The target is a DUF2171 domain-containing protein from Streptomyces.

Target sequence: MAAEQPTMLSHGKLPWPRETLVIDTVSERTGHLVGVIEERTKEGGKVVSRQAFMRPEGGGIEWDVPLERIKRVTEADKA

Starting nanobody, numbered sequentially along the chain: QVQLVETGGGLVQAGGSLRLSCAASGNISSIDIMGWFRQAPGKQRELVAAILSGGSAKYADSVKGRFTISRDNTKGSVYLQMNSLKPEDTAVYYCAALVSSSYNDDFDYWGRGTQVTVSS

Predicted structure:
Amino acid sequence: MAAEQPTMLSHGKLPWPRETLVIDTVSERTGHLVGVIEERTKEGGKVVSRQAFMRPEGGGIEWDVPLERIKRVTEADKA
Amino acid sequence: QVQLVETGGGLVQAGGSLRLSCAASGNISSIDIMGWFRQAPGKQRELVAAILSGGSAKYADSVKGRFTISRDNTKGSVYLQMNSLKPEDTAVYYCAALVSSSYNDDFDYWGRGTQVTVSS
Repeated sequence: MAAEQPTMLSHGKLPWPRETLVIDTVSERTGHLVGVIEERTKEGGKVVSRQAFMRPEGGGIEWDVPLERIKRVTEADKA
Repeated sequence: QVQLVETGGGLVQAGGSLRLSCAASGNISSIDIMGWFRQAPGKQRELVAAILSGGSAKYADSVKGRFTISRDNTKGSVYLQMNSLKPEDTAVYYCAALVSSSYNDDFDYWGRGTQVTVSS
């Protein structure tokens, strides 16, 4: 296939406040939301992807997954 | 308050290398994300690389494999190793920091920038 349009990164809007407890619905891993980084086309500014970054409980190296994979952990979810 | 000072910019031939340094001072323990942005004349400022306090890093596709961001949390420093430089990498490079208490969609603190010029 032909190469995709050139892209750039940007800092993206968090859907919940920084440090909100979230879960990756695929791996079931939980962590605290610390950032969103977007990839956008240079022409047109269309979002190609959004990656959410989480910090593990107790600290350590952050991991990232597509933003659509995470959900906010609520008190009902902890029951 | 956080202050950021970039060093290491300059003129370099295409194919060459430069290492940018950014020294943070002030309340550096509150810094969560550090990044390098660049802006060429007539273009939008773009995030080139970001590194989180735990060490996770993300790169723009245009620099992936050529640039490496690193961070020394004890010194409050962030670095950008730029290899295989191309004329299109010519820009003012800015160090930026996002603190843990921020609700902003943008970085809180910015350096003055350092000029990188890559000649053919």

Every structure and binding outcome described here comes from computation, not from experiment.

The first trial changed the binder's serine 56 to aspartate. This CDR2 serine lay against the target's Phe53 and Glu62, and its backbone hydrogen-bonded to Glu62. The variant looked like a worse binder in the prediction than the starting design, which remained the current lead. No reliable binding geometry emerged, plausibly because the new carboxylate would be repelled by that of Glu62.

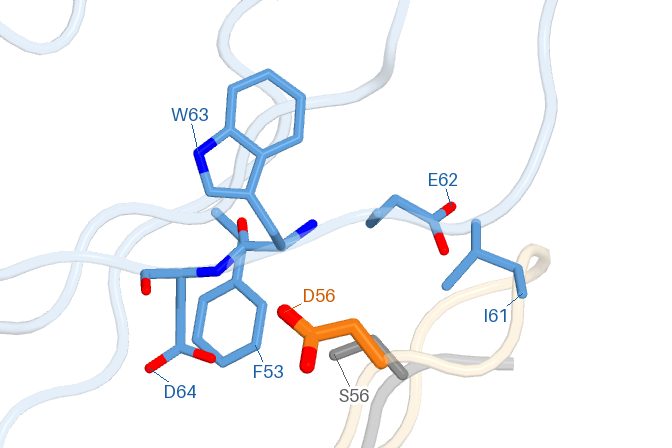
Serine 56 to aspartate near the target's Phe53, Ile61 and Glu62, with the old side chain in gray, the new one in orange and target residues in blue. Each close-up shows one of several predicted models, with close polar atoms joined by dashes; the text counts only contacts that most of the models share.

The next mutation, glycine 54 to serine, altered a CDR2 residue whose backbone also hydrogen-bonded to the target's Glu62. The variant was predicted to underperform the current lead and was dropped. It could not be placed on the target with confidence. Glycine permits backbone angles that other residues resist, and the loop may have needed them to reach Glu62.

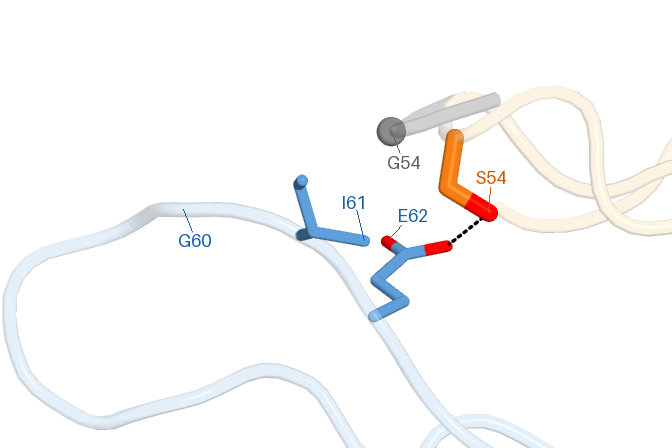
Glycine 54 to serine beside the target's Gly60, Ile61 and Glu62.

Another trial changed serine 56 to alanine, at the binder position touching the target's Phe53 and Glu62. Predicted affinity rose, and the variant became the current lead. Alanine kept the same packing and the backbone hydrogen bond. The hydroxyl was evidently dispensable, and a small nonpolar group probably suited the aromatic ring better than a polar or charged one.

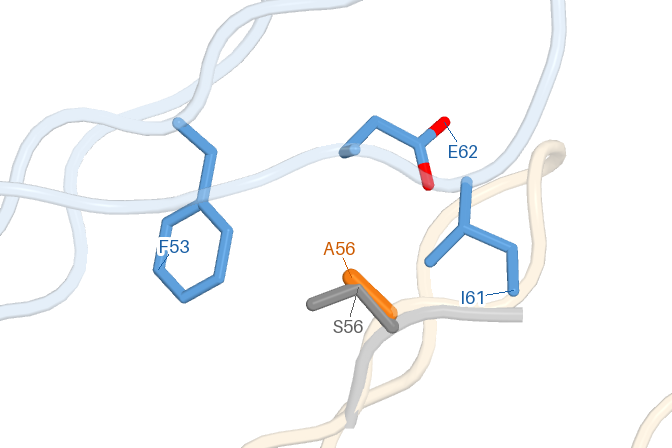
Serine 56 to alanine with the target's Phe53, Ile61 and Glu62.

In the current lead, Leu52 of CDR2 rested on the target's Val34, Phe53 and Glu62. Changing leucine 52 to valine gave what looked, by computation, like a far worse binder, and leucine was kept. The modelled complex was uncertain. Valine is shorter and branches next to the backbone, so it may have failed to reach this largely hydrophobic patch.

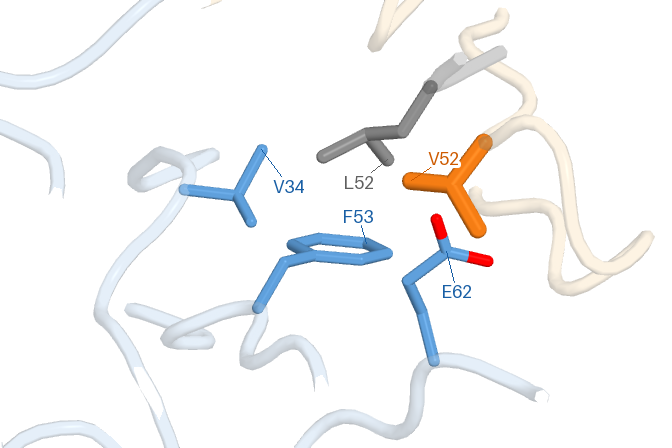
Leucine 52 to valine facing the target's Val34, Phe53 and Glu62.

The same contact was then changed from leucine 52 to arginine. This variant was predicted to fall far short of the current lead and was discarded. It had no dependable docked position. Although arginine could in principle pair with the target's Glu62, holding its charged tip against Val34 and Phe53 would probably cost more than such a pairing returned.

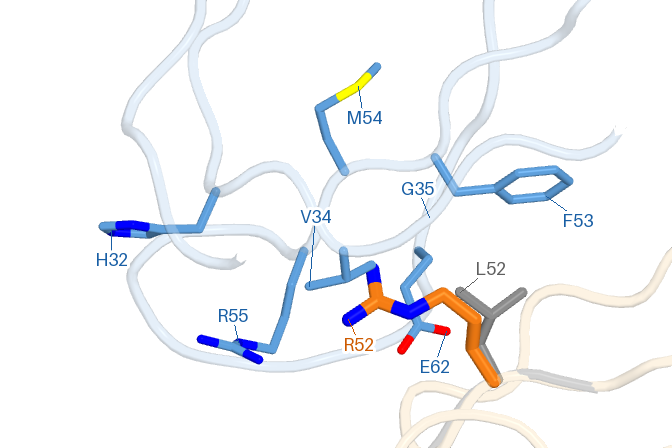
Leucine 52 to arginine, overlaid on the earlier design's pose, near the target's Val34, Phe53, Arg55 and Glu62.

The mutation glycine 54 to tyrosine placed a large ring where the binder's backbone met the target's Glu62. Predicted affinity dropped sharply, leaving the current lead in place. No trustworthy arrangement of the two proteins was found. Together with the serine result, this suggested that the position had little room for a side chain, or required glycine's backbone freedom.

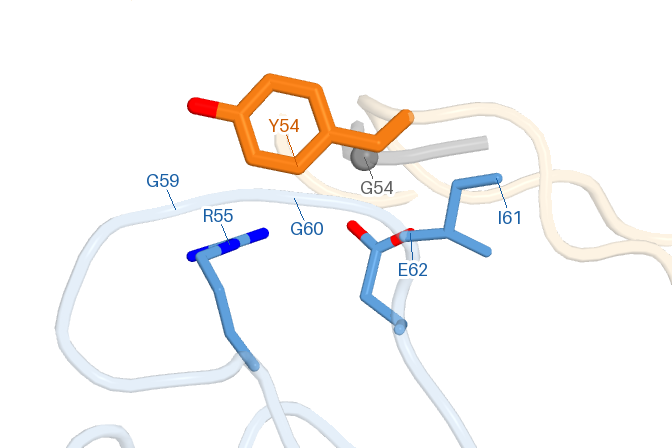
Glycine 54 to tyrosine near the target's Arg55, Gly60, Ile61 and Glu62.

In CDR1, a trial changed aspartate 32 to glycine. The aspartate had formed salt bridges with the target's Arg18 and Arg55 in the starting model, but in the current lead it showed only an approach to the like-charged Glu19. The variant appeared to be a much poorer binder in the prediction and was rejected. Its placement was unresolved. Relief of charge repulsion would not explain this, but glycine may have made the loop too flexible.

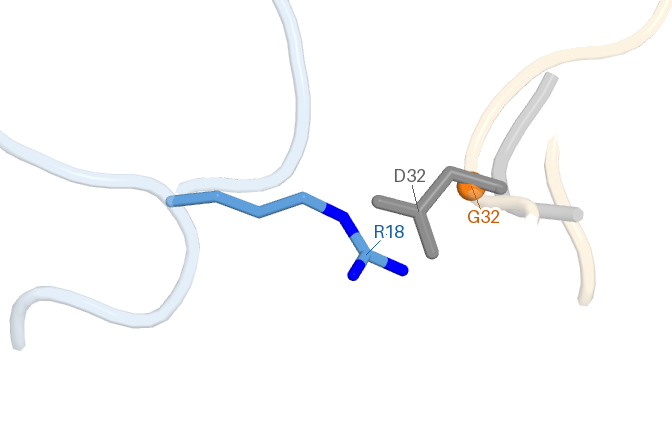
Aspartate 32 to glycine near the target's Arg18.

The neighbouring mutation, isoleucine 33 to aspartate, replaced a CDR1 side chain that only grazed the target's His11, Val34 and Gly35. The computed ranking put it below the current lead, so isoleucine stayed. Asp33 formed a salt bridge with the target's Arg18, while the binder's Asp32, Tyr103 and Asp105 gained packing on Arg18, Pro17 and Gly12, respectively. However, the binder's Ala56 lost the target's Phe53, and its Leu98 lost His11. The new ion pair apparently came with a shift that sacrificed more valuable packing.

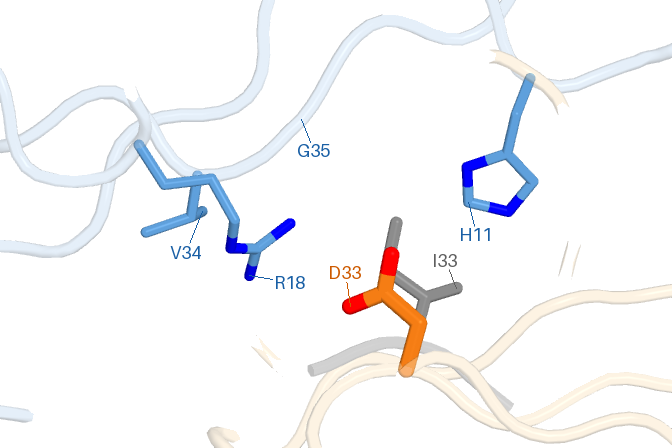
Isoleucine 33 to aspartate among the target's His11, Arg18, Val34 and Gly35.

Changing isoleucine 33 to valine removed a single carbon from the same lightly contacting side chain. Predicted affinity fell steeply, and the mutation was not kept. The model gave no convincing complex. The isoleucine's faint contacts did not explain so large an effect, though it may have helped support the binder's own loops.

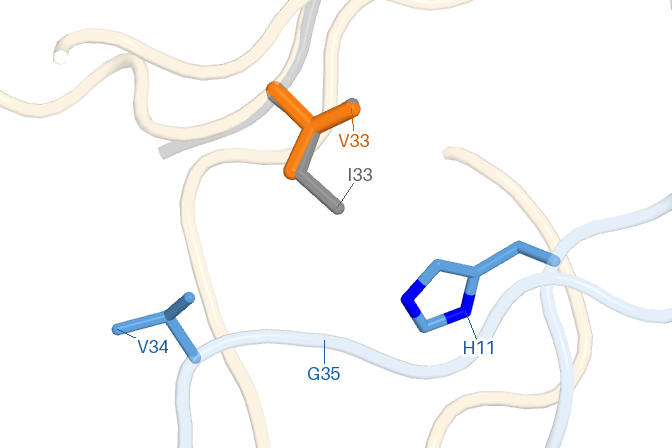
Isoleucine 33 to valine opposite the target's His11, Val34 and Gly35.

In CDR3, the mutation aspartate 105 to tyrosine replaced a residue that lay against the target's Lys13 and hydrogen-bonded through its backbone to His11. The variant looked like a far weaker binder than the current lead when modelled, and was set aside. Its binding mode was undetermined. A small acidic residue probably suited the neighbourhood of the lysine, whereas tyrosine removed the charge and may have crowded the target's loop.

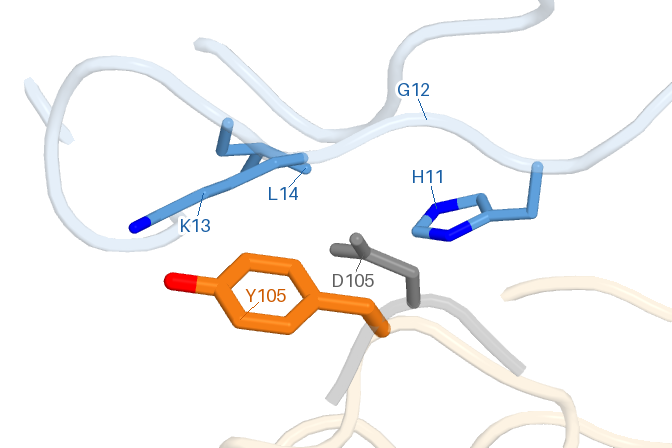
Aspartate 105 to tyrosine, overlaid on the earlier design's pose, beside the target's His11, Gly12, Lys13 and Leu14.

The following trial changed tyrosine 59 to leucine at the end of CDR2, where the tyrosine just brushed the target's Leu9. The variant was predicted to match the current lead, which was retained. Leucine made the same marginal contact, suggesting that this side chain contributed little to recognition.

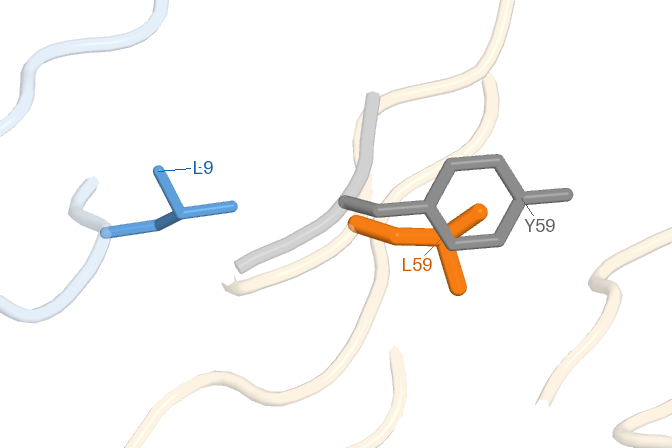
Tyrosine 59 to leucine near the target's Leu9.

Also in CDR2, the mutation serine 53 to glutamine lengthened a residue that, in the current lead, made only glancing contact with the target's Glu62. Predicted affinity went up, and this variant became the current lead. Glutamine lightly touched both Arg55 and Glu62 of the target. A longer, neutral polar side chain may have suited these opposite charges, but the contacts were too faint to account firmly for the gain.

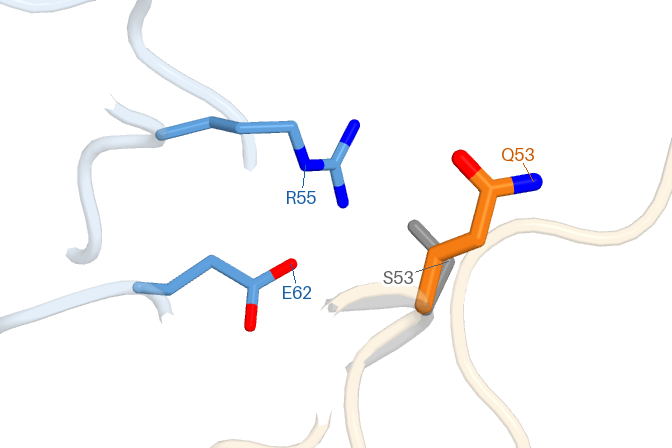
Serine 53 to glutamine with the target's Arg55 and Glu62.

The next trial changed leucine 52 to phenylalanine, at a point when the leucine lay on the target's Phe53 and Glu62. The variant looked like a far better binder in the prediction and took over as the current lead. The ring kept those contacts and also covered the target's Val34 and Gly35. Glycine leaves a strand's surface open, and a broad, flat side chain probably filled that space beside Phe53. This reading also fitted the results for the shorter valine and the charged arginine.

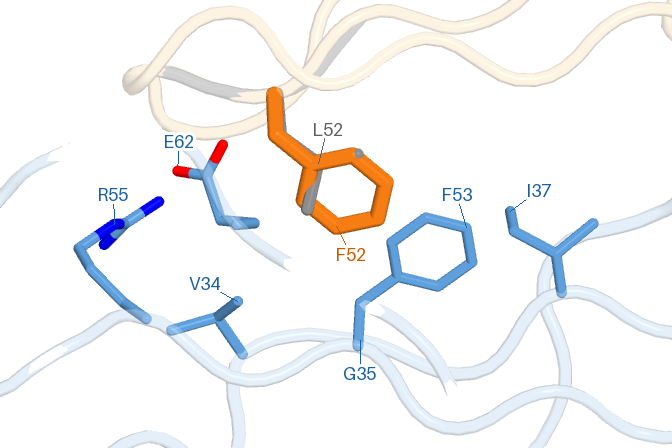
Leucine 52 to phenylalanine among the target's Val34, Gly35, Phe53 and Glu62.

In CDR3, the mutation tyrosine 103 to isoleucine removed a ring that rested on the target's Pro17. The variant was computed to be on a par with the current lead and was not adopted. Isoleucine made no persistent contact with the target, which implied that the packing on proline was worth little.

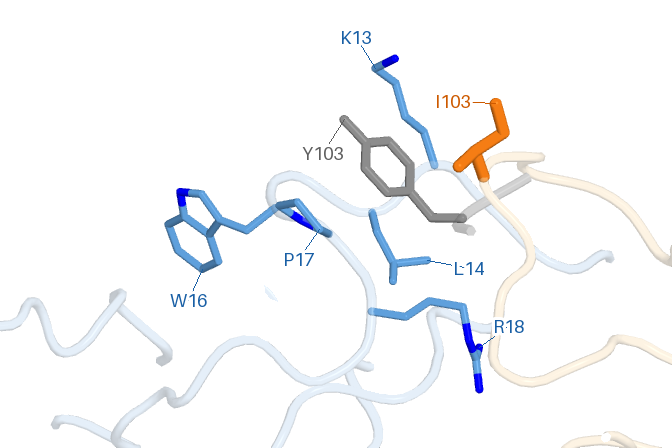
Tyrosine 103 to isoleucine near the target's Trp16, Pro17 and Arg18.

Further along CDR3, a trial changed phenylalanine 107 to isoleucine, where the ring packed against the target's His11. Predicted affinity declined sharply, so phenylalanine was kept. Isoleucine still touched His11, and the binder's Leu47 gained contact with the target's Ile37, but the binder's Phe52 lost Gly35. An aromatic face probably complemented the histidine better than a branched chain did, and may also have held CDR2 in register with the target.

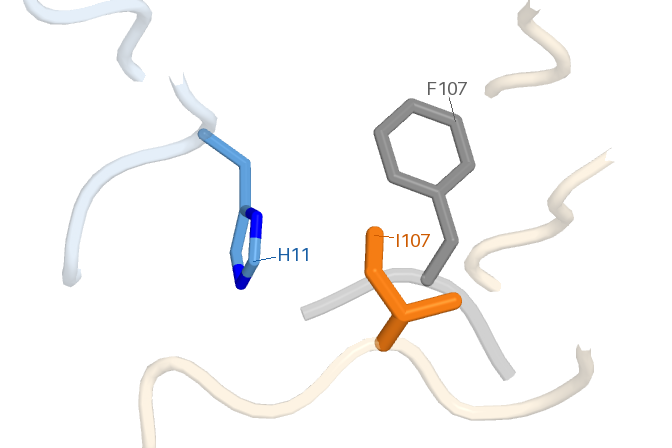
Phenylalanine 107 to isoleucine against the target's His11.

Leu98 of CDR3 also leaned on the target's His11. Changing leucine 98 to phenylalanine produced a variant that appeared to bind less well in the prediction, and the current lead stood. The ring touched both His11 and Arg18 of the target, so lost contacts did not explain the decline. The extra bulk may have fitted awkwardly around a histidine already met by the binder's Phe107.

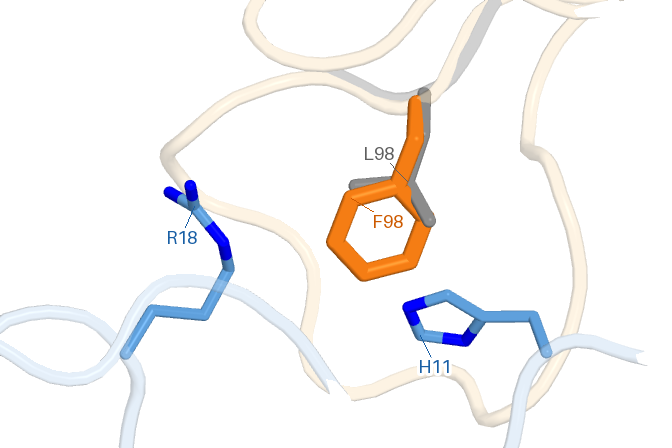
Leucine 98 to phenylalanine with the target's His11 and Arg18.

The binder's ring on the target's Pro17 was replaced again, this time by changing tyrosine 103 to leucine. The prediction placed the variant level with the current lead, and tyrosine remained. Like isoleucine, leucine had no lasting contact with the target, supporting the inference that this position was peripheral.

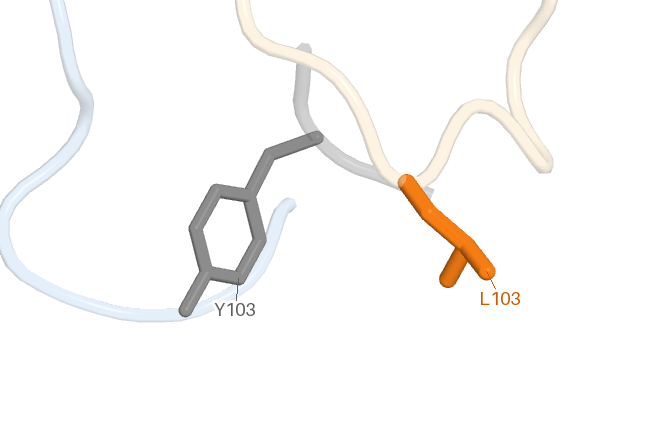
Tyrosine 103 to leucine, with the old binder overlaid on the new pose and no target residue close enough to be drawn.

The mutation aspartate 32 to serine returned to CDR1. In the current lead, the aspartate packed on the target's Arg18 and formed salt bridges with Arg18 and Arg55, but also lay near the acidic Glu19 and Glu62. Predicted affinity stayed about flat, and aspartate was retained. Serine merely skimmed the target's Val34, while the binder's Phe52 gained contact with Ile37. Attraction and repulsion at the aspartate may have roughly cancelled. The earlier glycine result therefore more likely reflected loop flexibility than lost charge, although it came from a different lead.

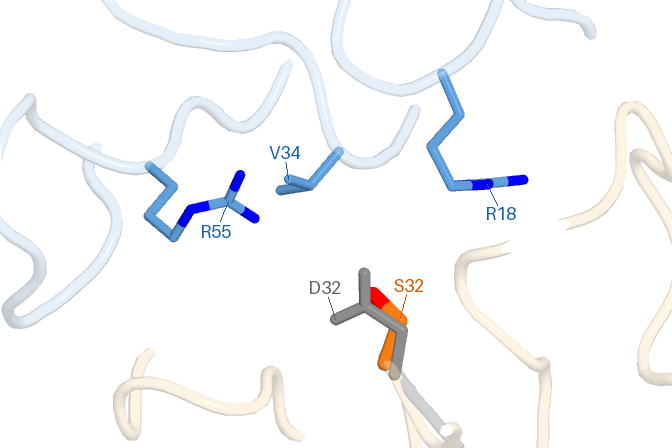
Aspartate 32 to serine near the target's Arg18, Val34 and Arg55.

The best design overall combined serine 56 to alanine, serine 53 to glutamine and leucine 52 to phenylalanine, all in CDR2. It was predicted to bind far better than the starting nanobody, with a confidently modelled interface.

Final sequence: QVQLVETGGGLVQAGGSLRLSCAASGNISSIDIMGWFRQAPGKQRELVAAIFQGGAAKYADSVKGRFTISRDNTKGSVYLQMNSLKPEDTAVYYCAALVSSSYNDDFDYWGRGTQVTVSS

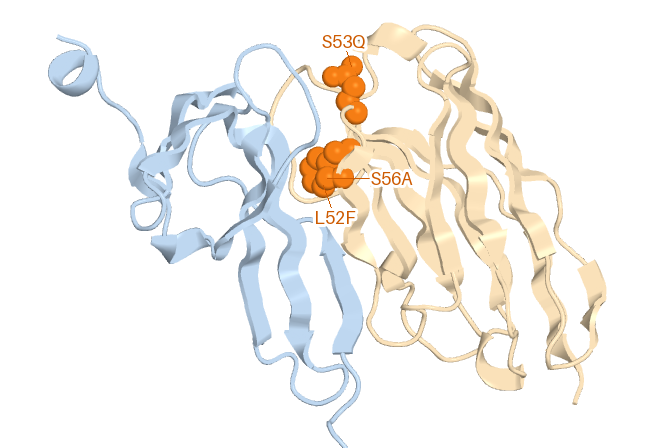
The whole final complex, with the target in pale blue, the binder in pale orange and the side chains that differ from the start as orange spheres.

For this target, the predictions favored a broad aromatic side chain at binder position 52, covering the target's Val34, Gly35 and Phe53. Around it they favored glutamine at 53, glycine at 54 and a small nonpolar residue at 56, with the backbone of binder residues 54 to 56 hydrogen-bonding to the target's Glu62. The target's His11 was best served by the binder's Phe107 and Leu98, one aromatic and one aliphatic. Isoleucine at binder position 33 and aspartate at 105, near the target's Lys13, were also preferred to the alternatives tried. The binder's Gln44, Glu46, Leu47, Lys58 and Ala60 lay along the target strand from Met8 to Ser10, but their importance went untested.

The predictions disfavored a short or charged side chain at binder position 52, serine or tyrosine at 54, an acid at 56, glycine at 32, loss of the ring at 107, and an added ring at 98 or 105. Positions 59 and 103 tolerated the aliphatic replacements tried, and position 32 accepted serine. Salt bridges to the target's arginines appeared to matter less than well-fitted packing on its strands and an undistorted CDR2 backbone beside Glu62.